Designing a minibinder against a KilA-N domain protein

The target is a KilA-N DNA-binding domain-containing protein from Nitrospirota.

Target sequence: MPENQLNGRSLSVIAKDIAEGFVTMNPQLLKRFSAENYKELHQFLRKSQKDIRGQNFPTKDVLAIRKRNVRLQRLHQAVTIVEYSAREKRIPLL

Starting binder sequence: SNKEIDALVTDEIIKLIKKLIKEILPKEAELQTKKLIRFQLKNNPEGLLEYLDALEGEAKDPKKYAKEFKIAKKVVKKIIKIKDNQ

Here is the predicted structure of the unmutated complex.
Amino acid sequence: MPENQLNGRSLSVIAKDIAEGFVTMNPQLLKRFSAENYKELHQFLRKSQKDIRGQNFPTKDVLAIRKRNVRLQRLHQAVTIVEYSAREKRIPLL
Amino acid sequence: SNKEIDALVTDEIIKLIKKLIKEILPKEAELQTKKLIRFQLKNNPEGLLEYLDALEGEAKDPKKYAKEFKIAKKVVKKIIKIKDNQ
């Protein structure tokens, strides 16, 4: 079974689901991840952060600002958990 | 220096940040343990600053915690400045 999947989903889809709030990152999701899975998920999460940061700020659109903020919060928490868990397992990221 | 950063990463600041998360996003507070907050302060203070800005934008009453956010962000910005000078 490919280690880059969770319940049959690719890690790129998992990262998108995390940003949208359909998946909440927690340490249990990383329990059976290989070192390569950590690196890939970390890359997809960081790419999502960069994509959102690179979008024009929706200055007068309160709902769009909230959506942007919440997505960045979810991604930051996920990146933090992945990085901390990788450090505990001595898996180098970037 | 790392000694300067360690002096800024106090239990008081960690507890303050965790309190702010708990008051605004209580579900996330359970996942943002003291260990993870300490890790962010030391290893990704820029990301933590962005997170605190977003968290403040989610506050129902922005005036209620304005002083606390100012304190927390000031400490995080000091850590960023020290790391930038290394």
């Amino acid at each position: 079974m490919p280690e880059n999947q969770l319940n049959g989903r690719s890690l790129s889809v998992i990262a998108k689901d995390i940003a949208e709030g359909f998946v909440t990152m927690n340490p249990q999701l990383l329990k059976r991840f290989s070192a390569e899975n950590y690196k890939e998920l970390h890359q997809f999460l960081r790419k999502s952060q960069k994509d959102i940061r690179g979008q024009n700020f929706p200055t007068k659109d309160v709902l769009a600002i909230r959506k942007r903020n919440v997505r960045l919060q979810r991604l930051h928490q996920a990146v933090t958990i992945v990085e901390y868990s990788a450090r505990e397992k001595r898996i180098p990221l970037l | 220096s790392n000694k300067e950063i360690d002096a800024l990463v106090t239990d008081e600041i960690i507890k303050l940040i965790k309190k702010l998360i708990k008051e605004i996003l209580p579900k996330e507070a359970e996942l943002q343990t003291k260990k993870l907050i300490r890790f962010q302060l030391k290893n990704n203070p820029e990301g933590l600053l962005e997170y605190l800005d977003a968290l403040e934008g989610e506050a129902k009453d922005p005036k209620k915690y304005a002083k606390e956010f100012k304190i927390a962000k000031k400490v995080v910005k000091k850590i960023i400045k020290i790391k930038d000078n290394q």

All structures and binding changes described here are computed predictions, not measurements.

How does Q32→F affect the binder's affinity for the target? Predicted affinity falls sharply. In a binder loop, Q32 only grazes the target's H76 and Q77, and with phenylalanine there the binder cannot be placed reliably. The ring may lack room in this setting. The starting design remains the running best.

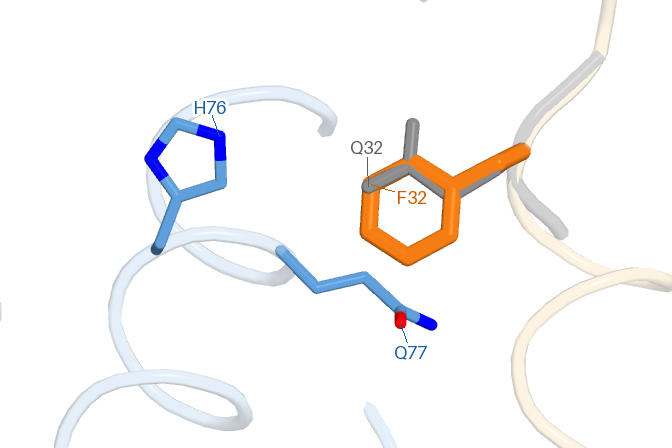
Q32→F laid onto the earlier pose near target H76 and Q77, with the old side chain gray, the new one orange and target residues blue. The close-ups each come from a single predicted structure, whose polar contacts are dashed; only those that persist from model to model count as bonds in the text.

True or false: does E50→R strengthen binding? False; predicted binding gets much weaker. The binder's E50, in helix 5, forms a salt bridge with target R53. Arginine puts like charges together, which probably explains why no dependable complex emerges. E50 stays.

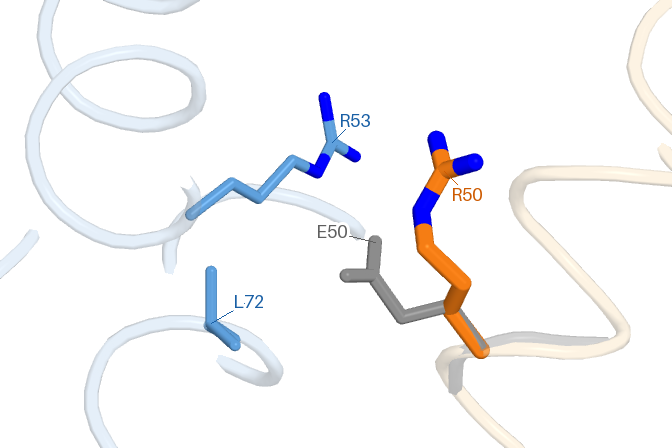
E50→R on the earlier pose, with target R53 and L72.

Relative to the running best, would L36→D with Q40→E favor binding? No; the pair is predicted to disfavor it strongly and is dropped. In binder helix 4, L36 rests against target Y84, while Q40 hydrogen-bonds to target H76 and touches T80. The variant's placement is uncertain. Burying carboxylates here may be costly, but neither substitution can be singled out.

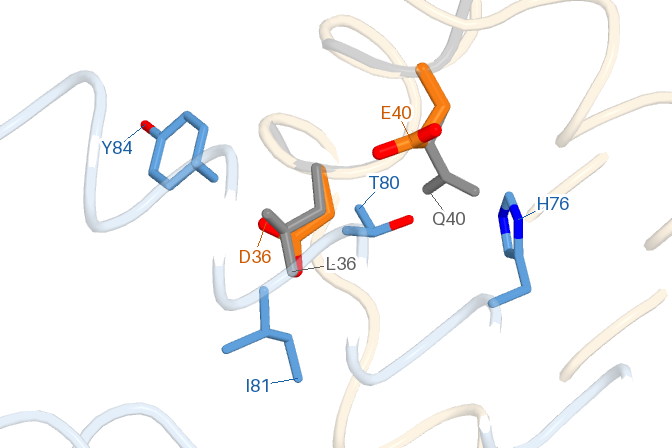
L36→D and Q40→E on the earlier pose, with target H76, T80, I81 and Y84.

Does binding get worse or better with N43→E? Most likely neither, by prediction. N43, in binder helix 4, brushes target R87, whereas the glutamate lies against target H76 in a different pose. That arrangement brings no clear advantage, so the running best stands.

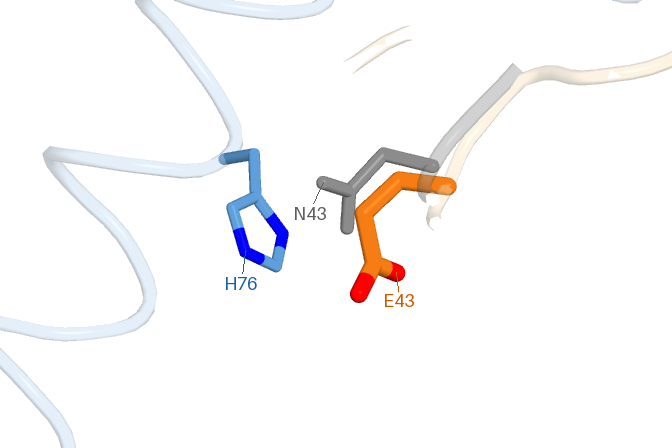
N43→E near target H76, with the old binder laid onto the new pose.

Should L25→Y be avoided? No, it boosts predicted binding. The binder's loop residue L25 scarcely reaches target Q73, but tyrosine both leans against it and hydrogen-bonds to it. A longer side chain with a polar tip seems to suit that amide. Y25 joins the running best.

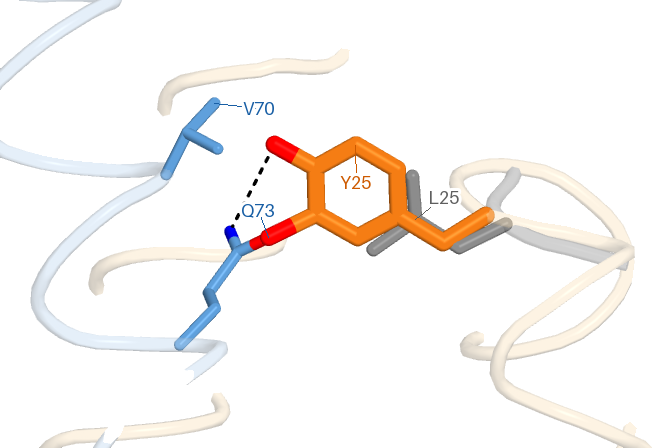
L25→Y with target V70 and Q73.

Is N43→D with E58→W a gain, a loss or neutral for binding? A large predicted loss, so both are discarded. In the running best, N43 now hydrogen-bonds to target R87, and E58, in helix 5, sits against target R66, N69 and V70, hydrogen-bonding to N69. The variant finds no convincing fit. Tryptophan may crowd that site, though aspartate could also contribute.

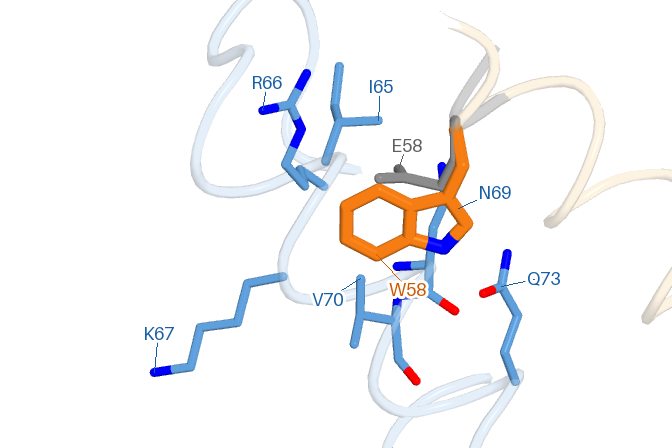
E58→W on the earlier pose, with target I65, R66, K67, N69, V70 and Q73.

What does Q32→F do to affinity with Y25 in the binder? Computed affinity decreases steeply, and Q32 stays. Its glancing contact with target Q77 gives way to an uncertain complex, so Y25 apparently does nothing to accommodate the ring.

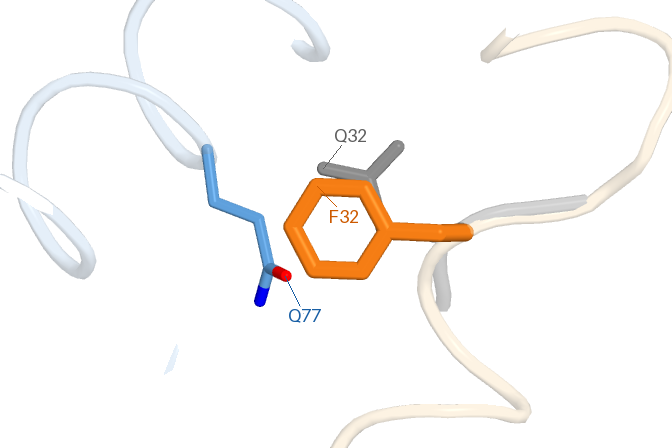
Q32→F on the earlier pose, with target Q77.

Is it true that K83→L strengthens binding? No; modelled binding is far weaker, with no reliable placement. K83, in binder helix 6, has no lasting contact with the target, so the contacts do not explain this result. The lysine is retained.

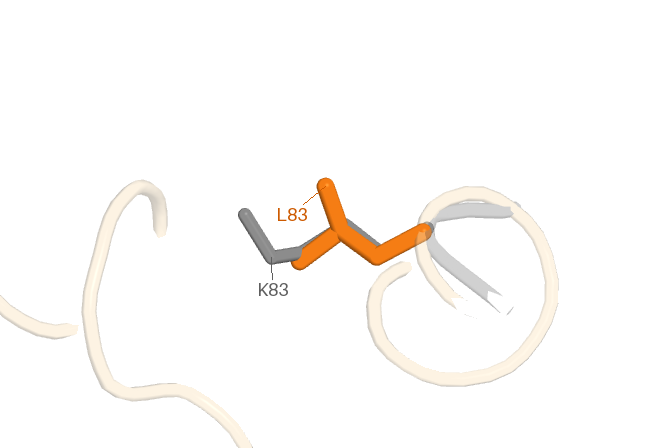
K83→L on the earlier pose, with no target residue close enough to draw.

Would E50→W favor binding relative to the running best? No; it is expected to disfavor binding heavily and is set aside. Binder E50 lies along target R53 and pairs with its charge, while the variant has no trustworthy pose. Since arginine also fails here, the negative charge probably matters.

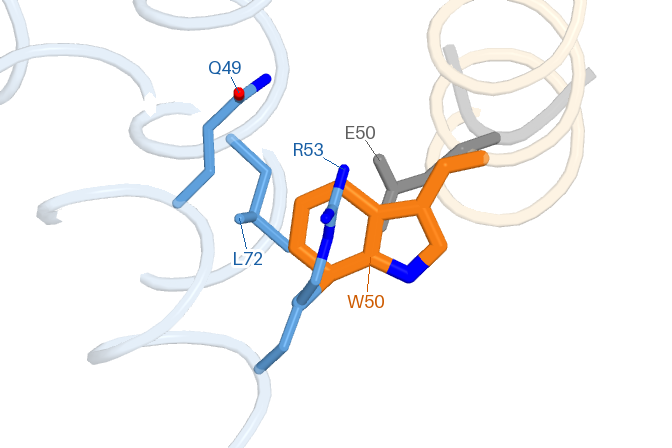
E50→W with target Q49, R53 and L72.

Is binding better or worse with E28→K and N43→L? Much worse, the prediction says, and neither is kept. E28, in binder helix 3, touches target Q77, and binder N43 hydrogen-bonds to target R87. The new complex is poorly defined. Leucine cannot make that side-chain bond, and lysine may be repelled by target R74; either could be responsible.

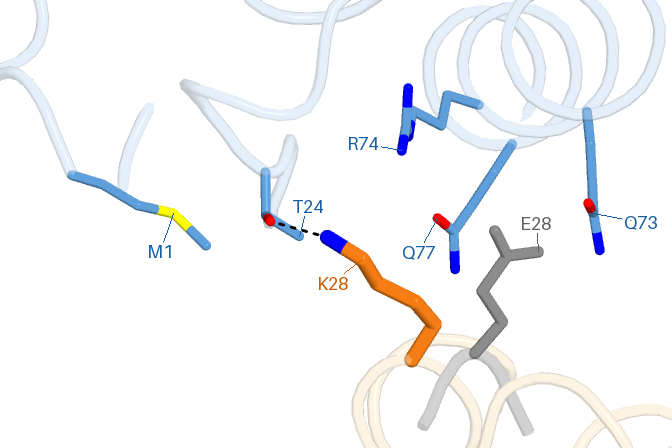
E28→K with target M1, T24, Q73, R74 and Q77.

Should L55→Q with E58→N be avoided? No, the pair greatly boosts predicted binding and enters the running best. In binder helix 5, L55 only skims target Q73, whereas Q55 hydrogen-bonds to it. N58 gives up target V70 but stays against R66 and N69, keeps the N69 hydrogen bond and adds a backbone one to R66. Neutral amides appear to suit this polar patch, although contacts elsewhere also rearrange.

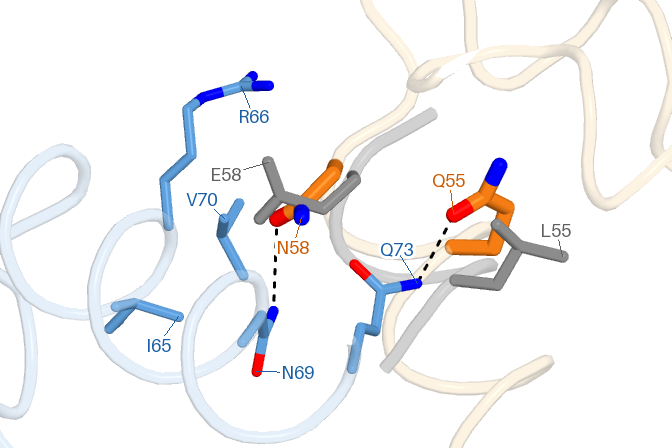
L55→Q and E58→N with target I65, R66, N69, V70 and Q73.

Does N58→E count as a gain, a loss or neutral? A large loss in computed binding. Glutamate forms a salt bridge with target R66 and still bonds to N69, but the backbone hydrogen bond to R66 disappears. This reversal isolates the value of binder N58, which stays: its shorter side chain may allow a fit worth more than the charge pair.

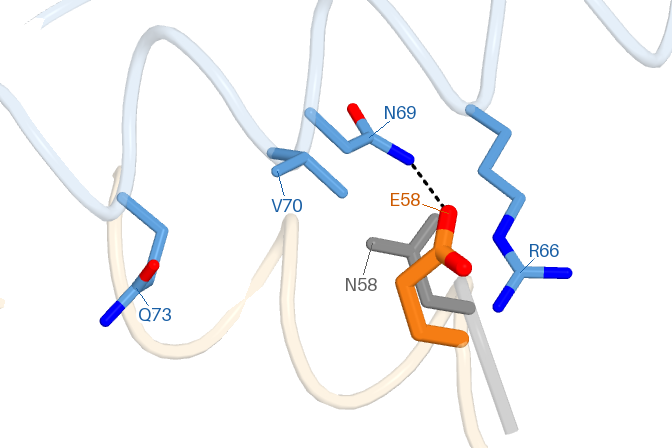
N58→E with target R66, N69, V70 and Q73.

How do A29→G, Q40→S and N43→E together affect affinity? Predicted affinity increases, and all three carry forward. Binder S40 keeps the hydrogen bond to target H76 and turns a simple contact with T80 into another. E43 replaces a faint contact with target R87 with a salt bridge. Binder position 29 has no steady contact before or after. Credit cannot be divided, and N43→E alone is neutral in the starting design.

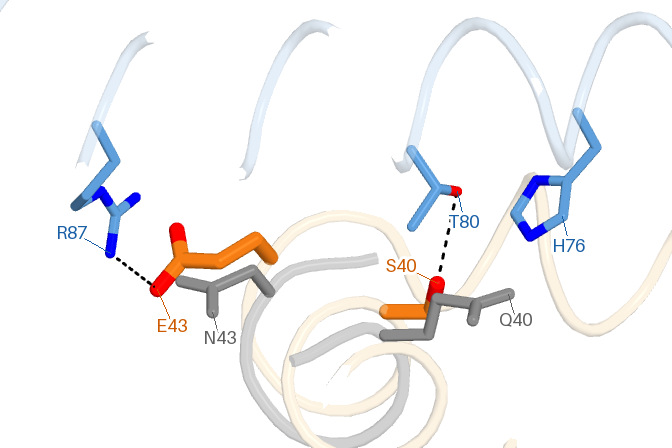
Q40→S and N43→E with target H76, T80 and R87.

True or false: does N58→E strengthen binding in this new setting? False; predicted binding gets far weaker. Again a salt bridge to target R66 replaces the backbone hydrogen bond, and binder S40 and Y51 lose hydrogen bonds to target H76 and Q73, respectively. The longer side chain may unsettle the wider interface. N58 remains.

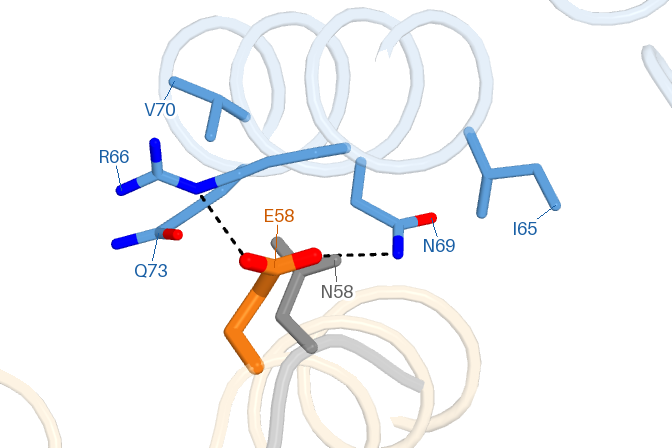
N58→E with target I65, R66, N69, V70 and Q73.

Compared with the running best, would S40→Q with E50→W favor binding? No; modelled binding suffers badly, and both are dropped. Binder Q40 still bonds to target H76 but merely touches T80. W50 spreads over target L72, Q73 and H76, surrendering the salt bridge to R53. That lost charge pair is the likely cause, given the earlier result for E50→W alone.

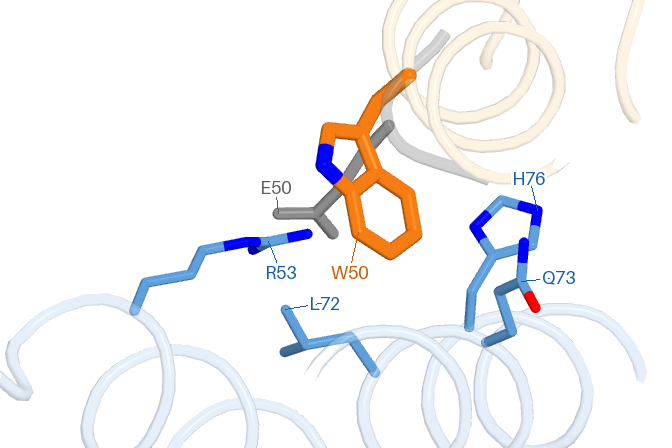
E50→W with target R53, L72, Q73 and H76.

Does binding get worse or better with Q32→F in the current running best? Better, according to the prediction, and F32 is kept. Where Q32 touches only target Q77, the ring covers H76, Q77 and T80, although binder S40 loses its bond to T80. Perhaps the small S40 leaves room that Q40 fills in the two earlier attempts, but other substitutions have accumulated too. A substitution's value can depend on its surroundings.

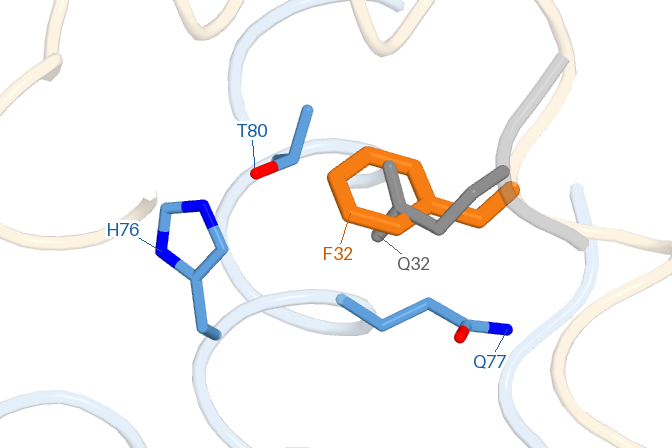
Q32→F with target H76, Q77 and T80.

Should the combination of S40→N, E43→Q and A54→N be avoided? Yes, predicted binding drops steeply. The pose shifts, and although binder N40 still bonds to target H76, Q43 loses the salt bridge to target R87. A54, in binder helix 5, nestles against target N69 and Q73, whereas N54 holds no steady contact. Lost charge and added bulk are both plausible causes. None is kept.

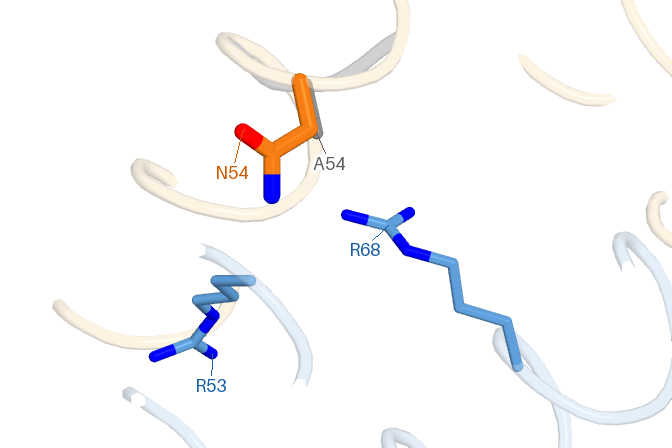
A54→N with target R53 and R68, the old binder laid onto the new pose.

Is the design with F32→Y, N44→Q and N58→K a gain, a loss or neutral? A large predicted loss, with no settled pose, so it is discarded. Beforehand, binder F32 and the loop residue N44 both touch target H76, and N58 bonds to target R66 and N69. Lysine beside R66 may be repelled, though the enlarged loop residues could also crowd H76.

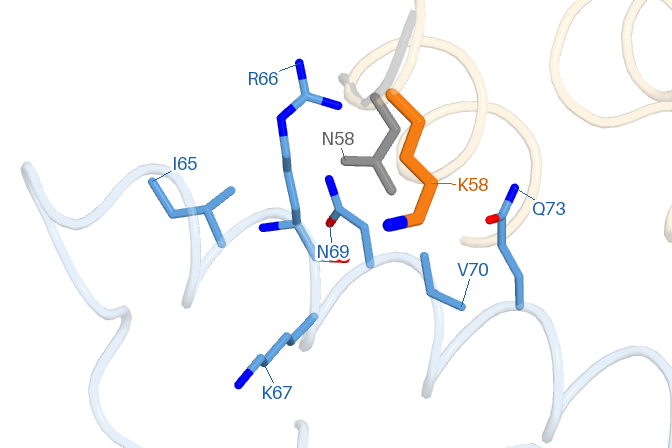
N58→K on the earlier pose, with target I65, R66, K67, N69, V70 and Q73.

What is the effect of L31→Y, F39→E and Y51→F on affinity? Computed affinity decreases greatly, and the binder's position becomes uncertain. In the running best, L31 meets target N26, F39 lies across target E83, Y84 and R87, and Y51 rests on target Q73 and H76 while hydrogen-bonding to Q77. E39 would put an acid beside E83, and F51 lacks the bonding hydroxyl, but any of the three could contribute.

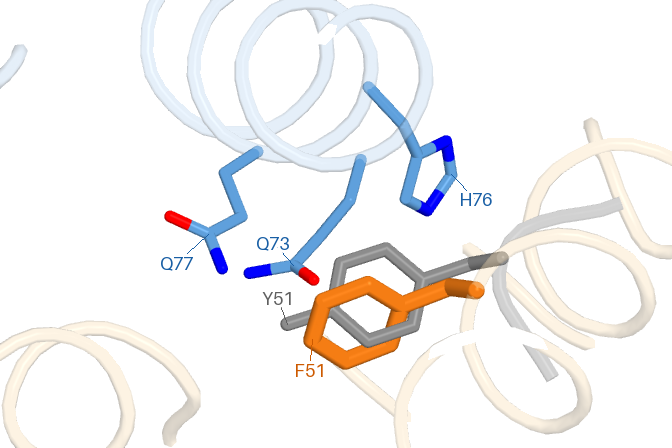
Y51→F with target Q73, H76 and Q77.

The best design overall carries L25→Y, A29→G, Q32→F, Q40→S, N43→E, L55→Q and E58→N. It is predicted to bind far better than the start, with a confidently modelled interface.

Final binder sequence: SNKEIDALVTDEIIKLIKKLIKEIYPKEGELFTKKLIRFSLKENPEGLLEYLDAQEGNAKDPKKYAKEFKIAKKVVKKIIKIKDNQ

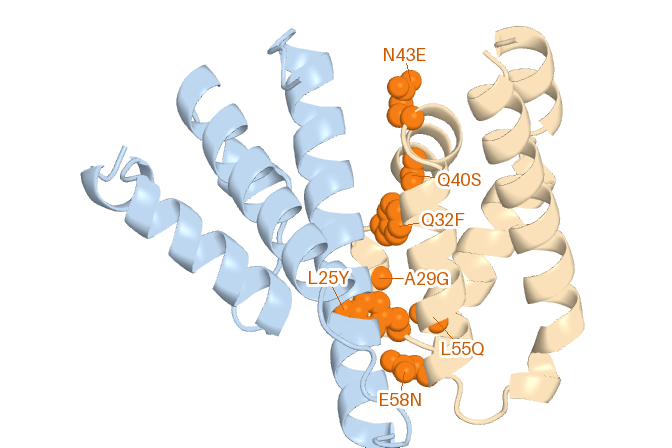
The final complex, with the target pale blue, the binder pale orange and side chains that differ from the start as orange spheres.

The predictions favor a binder that follows the target's helical surface from R66 to R87 and reaches R53. They favor glutamates at binder positions 50 and, less certainly, 43, facing target R53 and R87. Neutral polar residues suit the target's R66, N69 and Q73: most clearly N58, alongside Q55. Binder Y25 helps when introduced, though it is not among the final contacts. Binder L36, F39 and Y51 supply nonpolar surface along target Q73 to R87, while small residues at 40 and 54 seem to allow a close fit. F32 helps only in the later setting that includes S40.

The predictions argue against arginine or tryptophan at binder position 50, glutamate at 58 and, for reasons the contacts leave open, leucine at 83. Acids at 36, 39 or 40 and lysine or tryptophan at 58 also look unfavorable, though that evidence comes only from combined substitutions.